# Fitting a nanobody to the helical face of VapC32

The surface this nanobody covers on ribonuclease VapC32, from Mycobacterium tuberculosis, is made of neighbouring helices and their adjoining loops, with hydrophobic side chains lying among polar and charged ones.

Target sequence: MILVDTSVWIEHLRAADARLVELLGDDEAGCHPLVIEELALGSIKQRDVVLDLLANLYQFPVVTHDEVLRLVGRRRLWGRGLGAVDANLLGSVALVGGARLWTRDKRLKAACAESGVALAEEVS

Starting nanobody: QLQLVESGGGLVQAGGSMRLSCAASRNSNILLMGWHRQAPGKQRELVAKIVVIWSEYADSVKGRFTISRDNTKNTVYLQMNSLKVEDTAVYYCAAKIFGDRRFYWGQGTQVTVSS

Predicted starting complex, target first:
Amino acid sequence: MILVDTSVWIEHLRAADARLVELLGDDEAGCHPLVIEELALGSIKQRDVVLDLLANLYQFPVVTHDEVLRLVGRRRLWGRGLGAVDANLLGSVALVGGARLWTRDKRLKAACAESGVALAEEVS
Amino acid sequence: QLQLVESGGGLVQAGGSMRLSCAASRNSNILLMGWHRQAPGKQRELVAKIVVIWSEYADSVKGRFTISRDNTKNTVYLQMNSLKVEDTAVYYCAAKIFGDRRFYWGQGTQVTVSS
Repeated sequence: MILVDTSVWIEHLRAADARLVELLGDDEAGCHPLVIEELALGSIKQRDVVLDLLANLYQFPVVTHDEVLRLVGRRRLWGRGLGAVDANLLGSVALVGGARLWTRDKRLKAACAESGVALAEEVS
Repeated sequence: QLQLVESGGGLVQAGGSMRLSCAASRNSNILLMGWHRQAPGKQRELVAKIVVIWSEYADSVKGRFTISRDNTKNTVYLQMNSLKVEDTAVYYCAAKIFGDRRFYWGQGTQVTVSS
């Protein structure tokens, strides 16, 4: 199961990504409630269809407020330009066995590498 | 269970047009719908598919065929223009549901293109 973050979705919605289409067709693309919230704040073509798709994907668990704060402290994620959603995604992927994170954000990639969270991008 | 019912096939002259329809028995949770075809003595091949809203085509039909999906009716269409004799085949509707790895298939509809 691959958690597809906001950065990948934004680019895919501008210009379809063949790898994401393949993952979607194989039911291997997962989503996160907070990613849906970020995308819903944007301007989305075919908004109702896209939001319905995102809601039908596998939903990653949301990390609690307290656990995010512990993760930020323990992994020294502060002061690096990460958003609150990024920190939650990093924790969420760790909760799902065999999951990987797909992101275009260099700062989130670096945080994943340091935290031992597997990245999907290196395979493609 | 997902059931698929094709319609719209038949006989058409080369250079003509035809529209195939496929209705799915379920109203939601359909991830992928598409069309495959099997000509006599050949293996079944992908013609076109739509994954949610993103379409893909076989090279042999690009620019001539258009796939579209009406999510409100759980229906996929294949508009076939500039038909050629080599397009003659049985056309099968296919679908996948979110959370189910099985492909579901229709019974097929014959398309015959005469010169």

Nothing here is measured: the structures are predicted, and each effect on binding is a computed judgement of the modelled interface. Numbering runs sequentially along each chain, without an antibody scheme.

In the starting model, the binder's CDR1 lies against target L24, G25 and D27. CDR2 spans target H12, A16, V21, L24, Q46 and L53, while CDR3 reaches target G25, D27, E28, L53, N56 and L57. Both chains have a position 53 at the interface, so watch which is meant. Each step mutates the working design, meaning the best variant so far.

## Around the leucines of the target helices

Step 1 combines L31H and F98H. Binder L31 rests on target L24, G25 and D27, and binder F98 on target L53, N56 and L57. Predicted affinity turns out about the same, so the working design stays as it is.

Binder H31 hydrogen bonds to the target's G25 backbone, and binder H98 to target D27 and the N56 backbone. These polar contacts may roughly repay the lost hydrophobic packing.

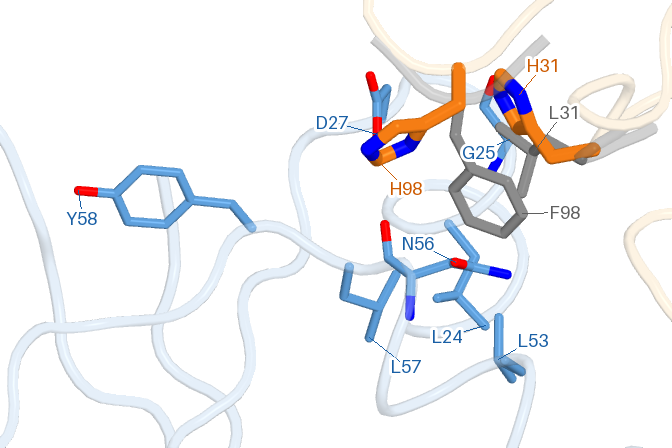
L31H and F98H near target G25, D27, N56 and L57, with old side chains gray, new ones orange and target residues blue. Dashes in these pictures mark polar contacts in a single prediction; the description keeps to bonds found in a majority of the models.

Step 2 is I53L in CDR2, where the binder's isoleucine touches target Q46. Modelled binding comes out stronger, and I53L joins the working design. The leucine keeps target Q46 and also reaches V49. The two side chains are the same size, so the gain probably comes from branching farther from the backbone.

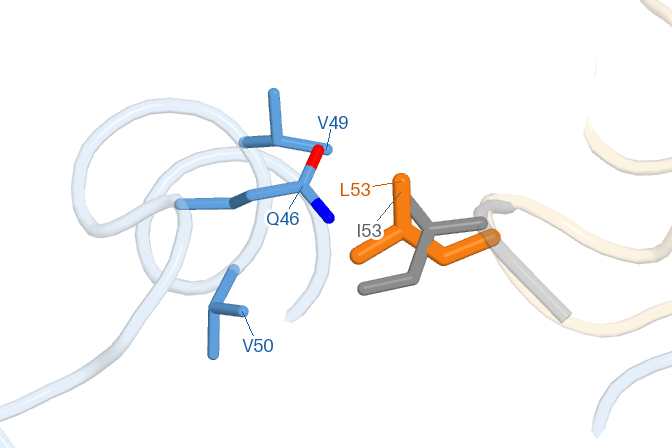
I53L beside target Q46, V49 and V50.

Step 3 pairs L32M with V51Y. Binder L32 only grazes target G25, whereas binder V51 sits against target V21, L24 and G25. Incorporating both is predicted to reduce affinity sharply, and neither is kept. The variant cannot be placed reliably on the target. Tyrosine may be too large for the valine's space, though the methionine could contribute.

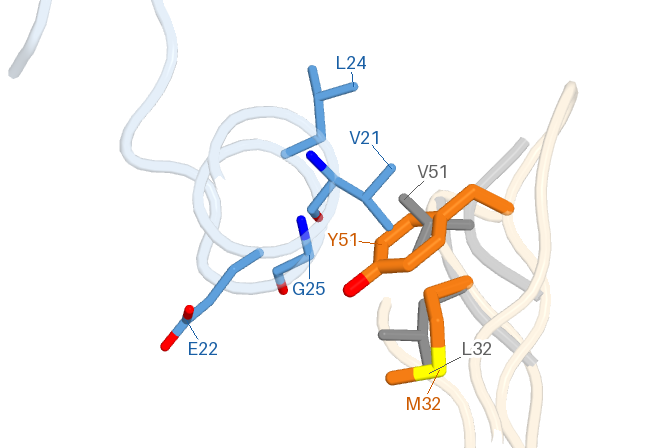
V51Y and L32M laid onto the earlier pose, near target V21, L24 and G25.

Step 4 makes W54S and E56G. Binder W54 spreads across target H12, A16, V21, L24 and L53, and binder E56 leans on target V21. Swapped into the working design, the pair badly impairs predicted binding and is dropped. No dependable bound arrangement emerges. Serine cannot cover what an indole covers, and glycine may also loosen the backbone.

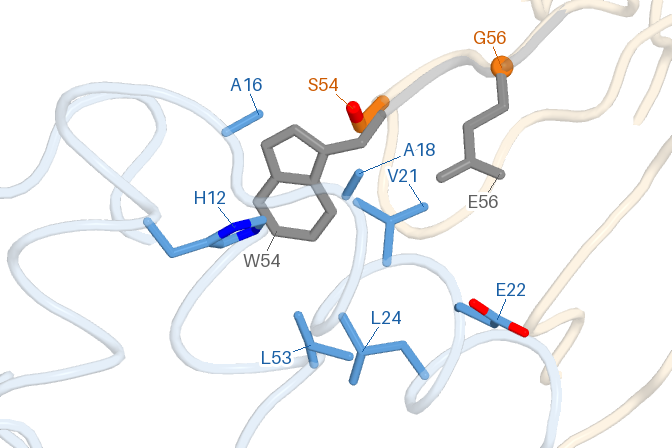
W54S and E56G laid onto the earlier pose, near target H12, A16, V21, L24 and L53.

Step 5 tries L31D and L53F. Binder L31 contacts target L24 and G25, and binder L53 contacts target Q46 and V49. Against the working design, this variant is expected to bind far more weakly, so it is set aside. Its position on the target is uncertain. An aspartate near the target's acidic D26, D27 and E28 could be repelled, or the phenylalanine could fit poorly.

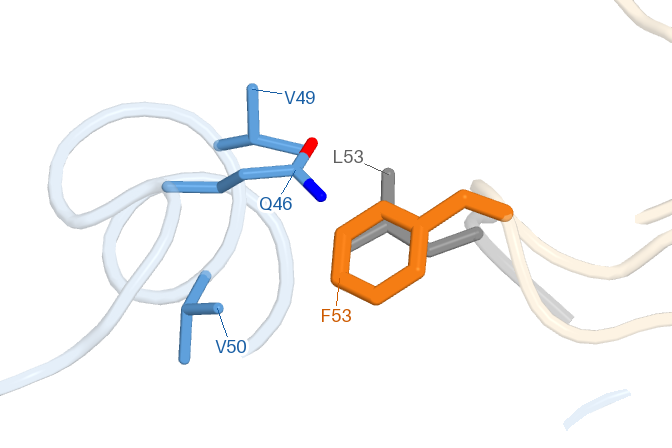
L53F beside target Q46, V49 and V50.

Step 6 changes two binder aromatics with W54F and F98Q. The tryptophan covers the patch around target H12, V21 and L24, and the phenylalanine meets target L53 and N56. I'd call the pair a heavy loser for predicted binding, and it goes no further. There are no trustworthy new contacts to read, but both mutations remove hydrophobic surface from residues touching target L53, a plausible cost.

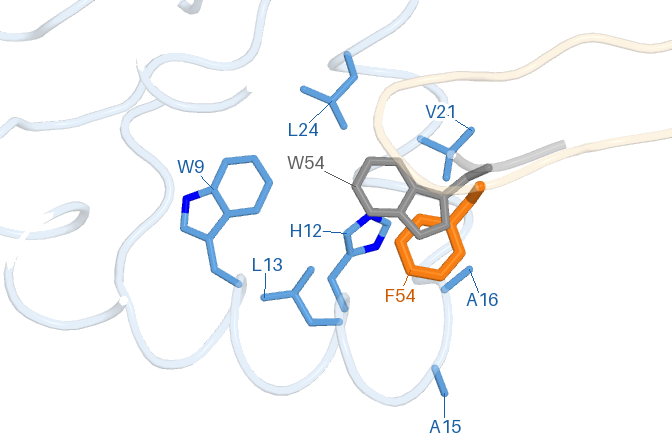
W54F among target W9, H12, A16, V21 and L24.

Step 7 combines L53I and F98M, replacing the binder leucine on target Q46 and V49 and the ring on target L53 and N56. Computed affinity turns out far lower, and the working design stands. The model finds no convincing placement. Since the starting design does dock with isoleucine here, suspicion falls on F98M: a flexible methionine may be a poor substitute for a flat ring.

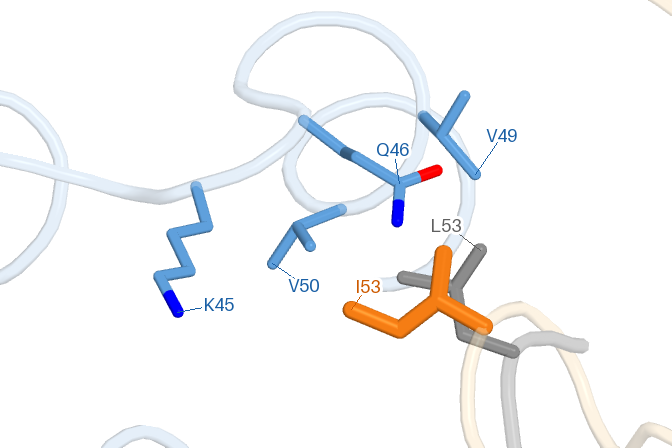
L53I beside target K45, Q46, V49 and V50.

## CDR2 packing and the CDR3 hydrogen bonds

Step 8 introduces V51T and G99A. Binder V51 nestles against target V21, L24 and G25, and the backbone of binder G99 hydrogen bonds to target D27. Predicted binding comes out weaker, so both are discarded.

The nanobody adopts a different pose, with its T51 on target L53 and its A99 making no consistent contact. A hydroxyl may be unwelcome in the valine's nonpolar site, but the step cannot separate that from a change in CDR3.

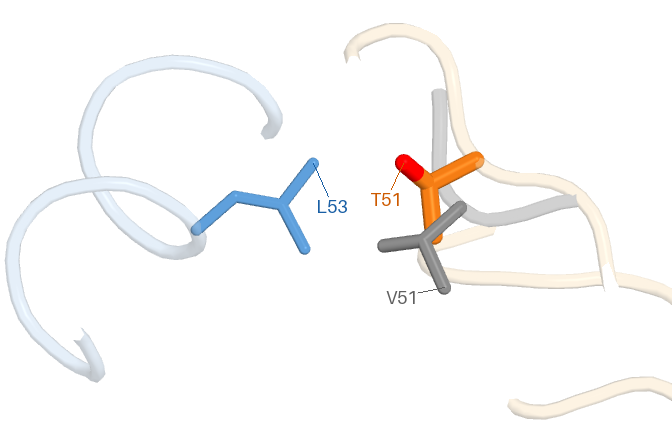
V51T near target L53, with the old binder laid onto the new pose.

Step 9 is L53E alone, at the binder leucine lying against target Q46 and V49. Incorporating it is expected to reduce affinity, and leucine stays.

The glutamate forms a salt bridge with target K45 and a hydrogen bond to Q46. Its neighbours shift too: binder V52, W54 and E56 pick up target V49, W9 and A18 respectively, while binder V51 and W54 both lose target V21, and V51 also loses target G25. The attractive new charge pair apparently does not make up for the disturbed packing.

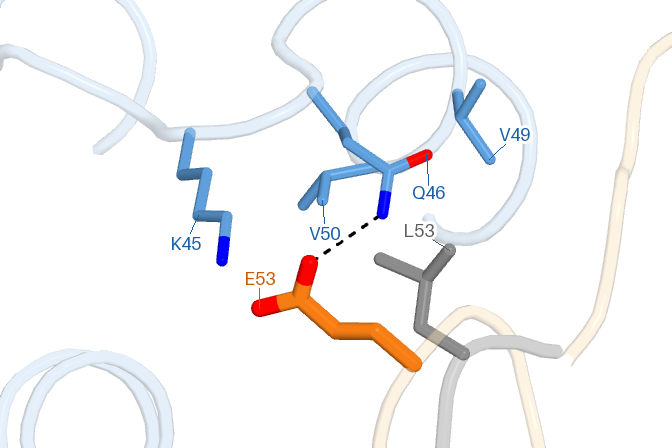
L53E beside target K45, Q46, V49 and V50.

Step 10 brings V52L and L53S. Binder V52 touches target L53, while binder L53 touches target Q46 and V49. Put into the working design, they severely impair modelled binding and are rejected. With no reliable complex to inspect, I can only suggest crowding at binder position 52, lost packing at 53, or both.

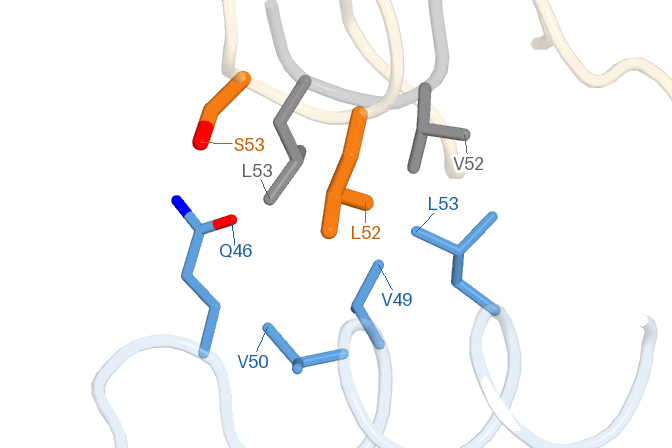
V52L and L53S near target Q46, V49, V50 and L53.

Step 11 pairs L53Q with F98L. The binder's leucine meets target Q46 and V49, and its phenylalanine meets target L53 and N56. The variant is predicted to bind much more weakly than the working design, which is retained. Its docking is unresolved. Glutamine brings a polar group toward target V49, and leucine lacks the ring's flat face, so either could matter.

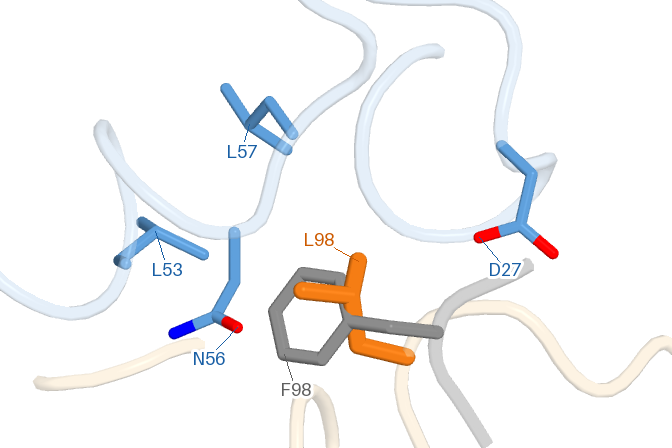
F98L near target D27, L53, N56 and L57.

Step 12 is K96T in CDR3, where the binder's lysine hydrogen bonds to the backbone of target G25. I'd call this a major loss for predicted binding, so lysine remains. No credible pose survives, and here a single mutation is responsible. Threonine is probably too short to reach that backbone, and it removes a positive charge beside an acidic stretch of the target.

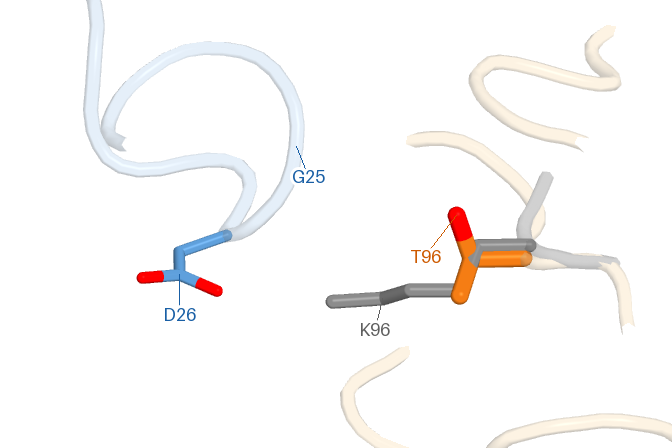
K96T laid onto the earlier pose, near target G25 and D26.

Step 13 makes L53G and K96D, changing the binder residues that contact target Q46 and V49 and the target's G25 backbone, respectively. Modelled affinity turns out much lower, and neither carries forward. The binder has no well-defined placement. Glycine offers no side chain for packing, and aspartate reverses the charge near target D26 and D27, so both sites may suffer.

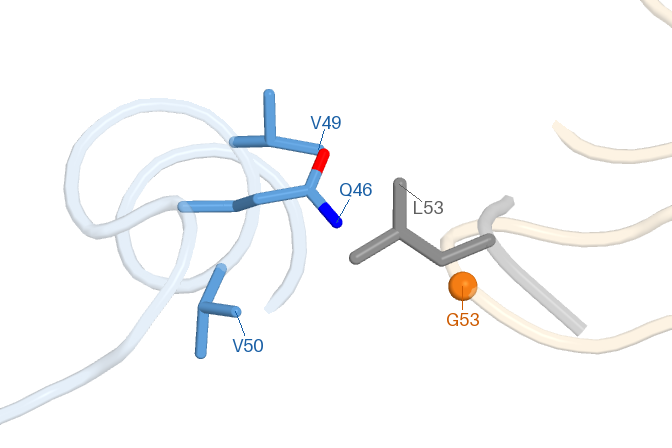
L53G laid onto the earlier pose, near target Q46, V49 and V50.

Step 14 tries V51W and D100H. Binder V51 fits against target V21, L24 and G25, while binder D100 just brushes target D27. Computed binding comes out far weaker, leaving the working design unchanged. The complex is too uncertain to give contacts. As in step 3, a bulky aromatic at binder position 51 is a reasonable suspect, though again it has a companion mutation.

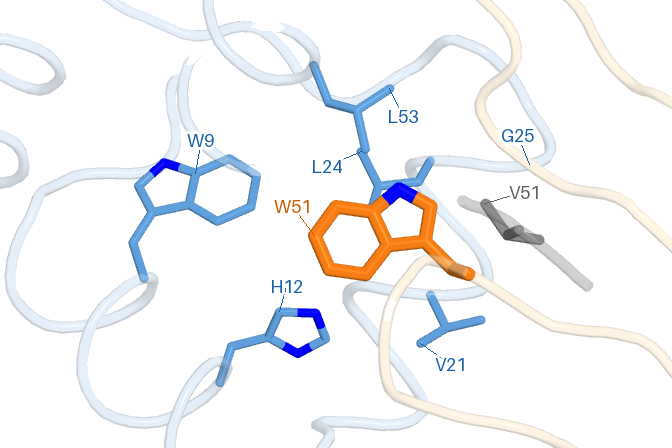
V51W among target H12, V21, L24, G25 and L53.

## The rim of the site and the neighbouring CDR2 contacts

Step 15 combines N29K and G99L. Binder N29 hardly reaches target N56, and binder G99 makes its backbone hydrogen bond to target D27. Incorporating the pair is predicted to boost affinity, and both enter the working design.

Binder K29 remains marginal, while binder L99 keeps the hydrogen bond and adds contact with target Y58. Leucine against an aromatic ring is the likelier explanation, and the alanine of step 8 may have been too short to do this. Still, neither mutation is tested alone.

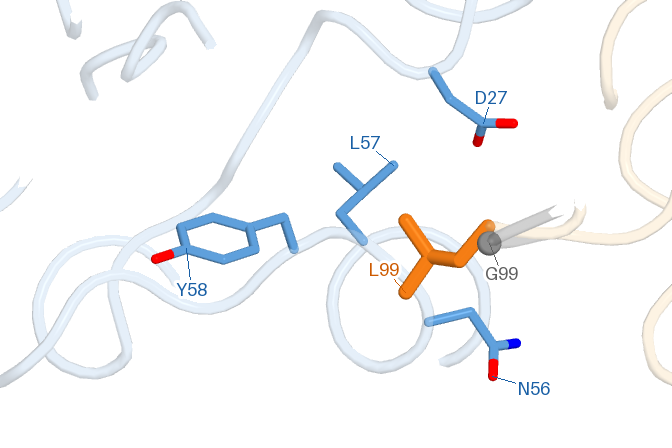
G99L near target D27, N56, L57 and Y58.

Step 16 makes V51Y and L99S. Binder V51 contacts target V21, L24 and G25, and binder L99 engages target D27 and Y58. Swapped into the working design, these greatly impair predicted binding and are left behind. The model cannot settle on a pose. Serine would likely give up the contact with target Y58, and tyrosine may again overfill the valine's site.

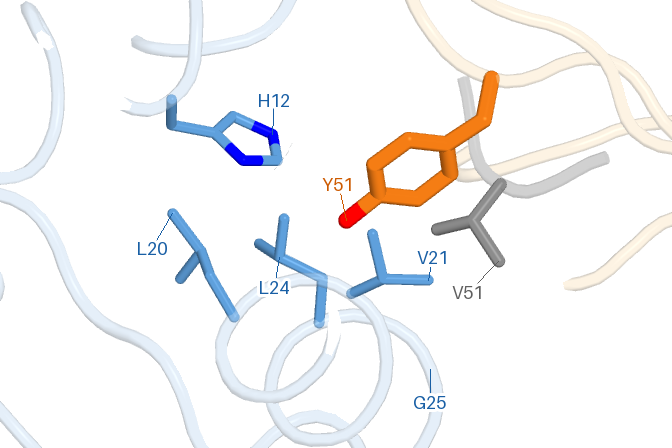
V51Y among target H12, L20, V21, L24 and G25.

Step 17 introduces V52N and L53M. Binder V52 rests on target L53, and binder L53 on target Q46 and V49. Compared with the working design, the variant is expected to bind more weakly and is not adopted.

Binder N52 still touches target L53, but binder M53 keeps only target Q46. Target G25 loses binder V51 and gains binder L32. Losing target V49 fits the lesson of step 2, although a polar amide against a leucine may cost something too.

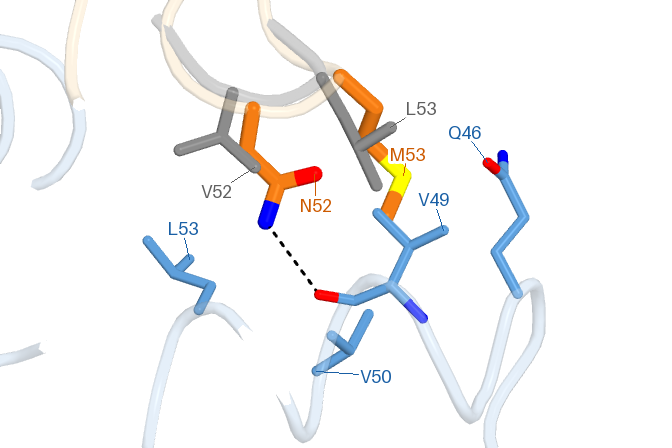
V52N and L53M near target Q46, V49, V50 and L53.

Step 18 pairs K29N with E56V. Binder K29 skims target N56, and binder E56 lies against target V21. I'd call this a winner for predicted binding, and both are kept.

The restored N29 and the new V56 make only glancing contact with those same target residues. Elsewhere, binder L32 gains contact with target G25, and binder L99 now packs against target D27. Removing a negative charge near an acidic surface might help, but the contacts at the mutated positions do not explain the gain.

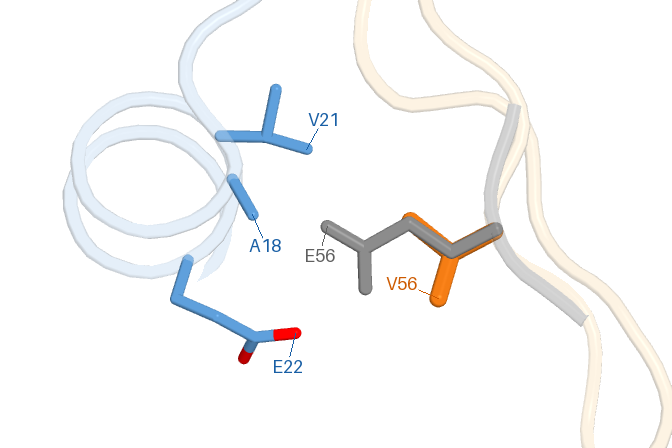
E56V near target A18, V21 and E22.

## The whole interface

The design from step 18 is the best overall. It differs from the start by I53L, G99L and E56V and ranks far above it in predicted binding, with an interface modelled at moderate confidence.

Final sequence: QLQLVESGGGLVQAGGSMRLSCAASRNSNILLMGWHRQAPGKQRELVAKIVVLWSVYADSVKGRFTISRDNTKNTVYLQMNSLKVEDTAVYYCAAKIFLDRRFYWGQGTQVTVSS

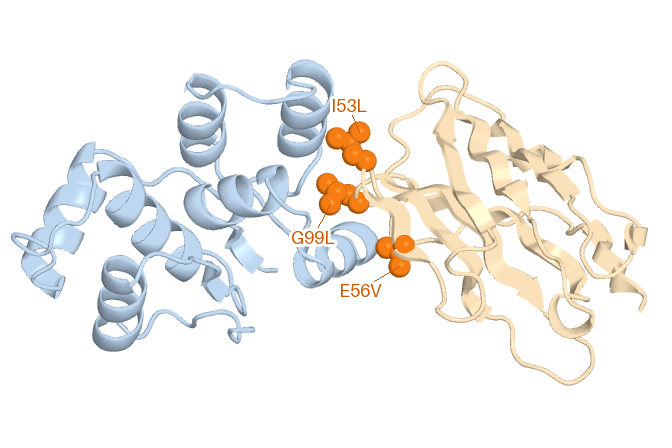
The final complex, with the target pale blue, the binder pale orange and the side chains that differ from the start as orange spheres.

Against this target, the predictions favor a closely fitted hydrophobic CDR2. That means a small nonpolar binder V51 against target V21, L24 and G25, binder V52 on target L53, and the broad ring of binder W54 across the patch around target H12, V21 and L24. At binder position 53, leucine reaches target Q46 and V49 and beats both isoleucine and glutamate in direct comparisons.

In CDR3, they favor a long, positive K96, which in the final model bonds to the target's G25 backbone and forms a salt bridge with target D27. They also favor a ring at binder 98 beside target N56 and L57, and a leucine at binder 99 that reaches target Y58 while keeping its backbone bond to D27. In CDR1, binder L31 and L32 add nonpolar cover around target G25.

The predictions most directly disfavor trading binder K96 for threonine, or binder L53 for a salt-bridging glutamate. On the less certain evidence of paired mutations, they also argue against large aromatics at binder 51, smaller residues at 54, non-aromatic residues at 98, and new negative charges facing the target's D26 to E28 stretch.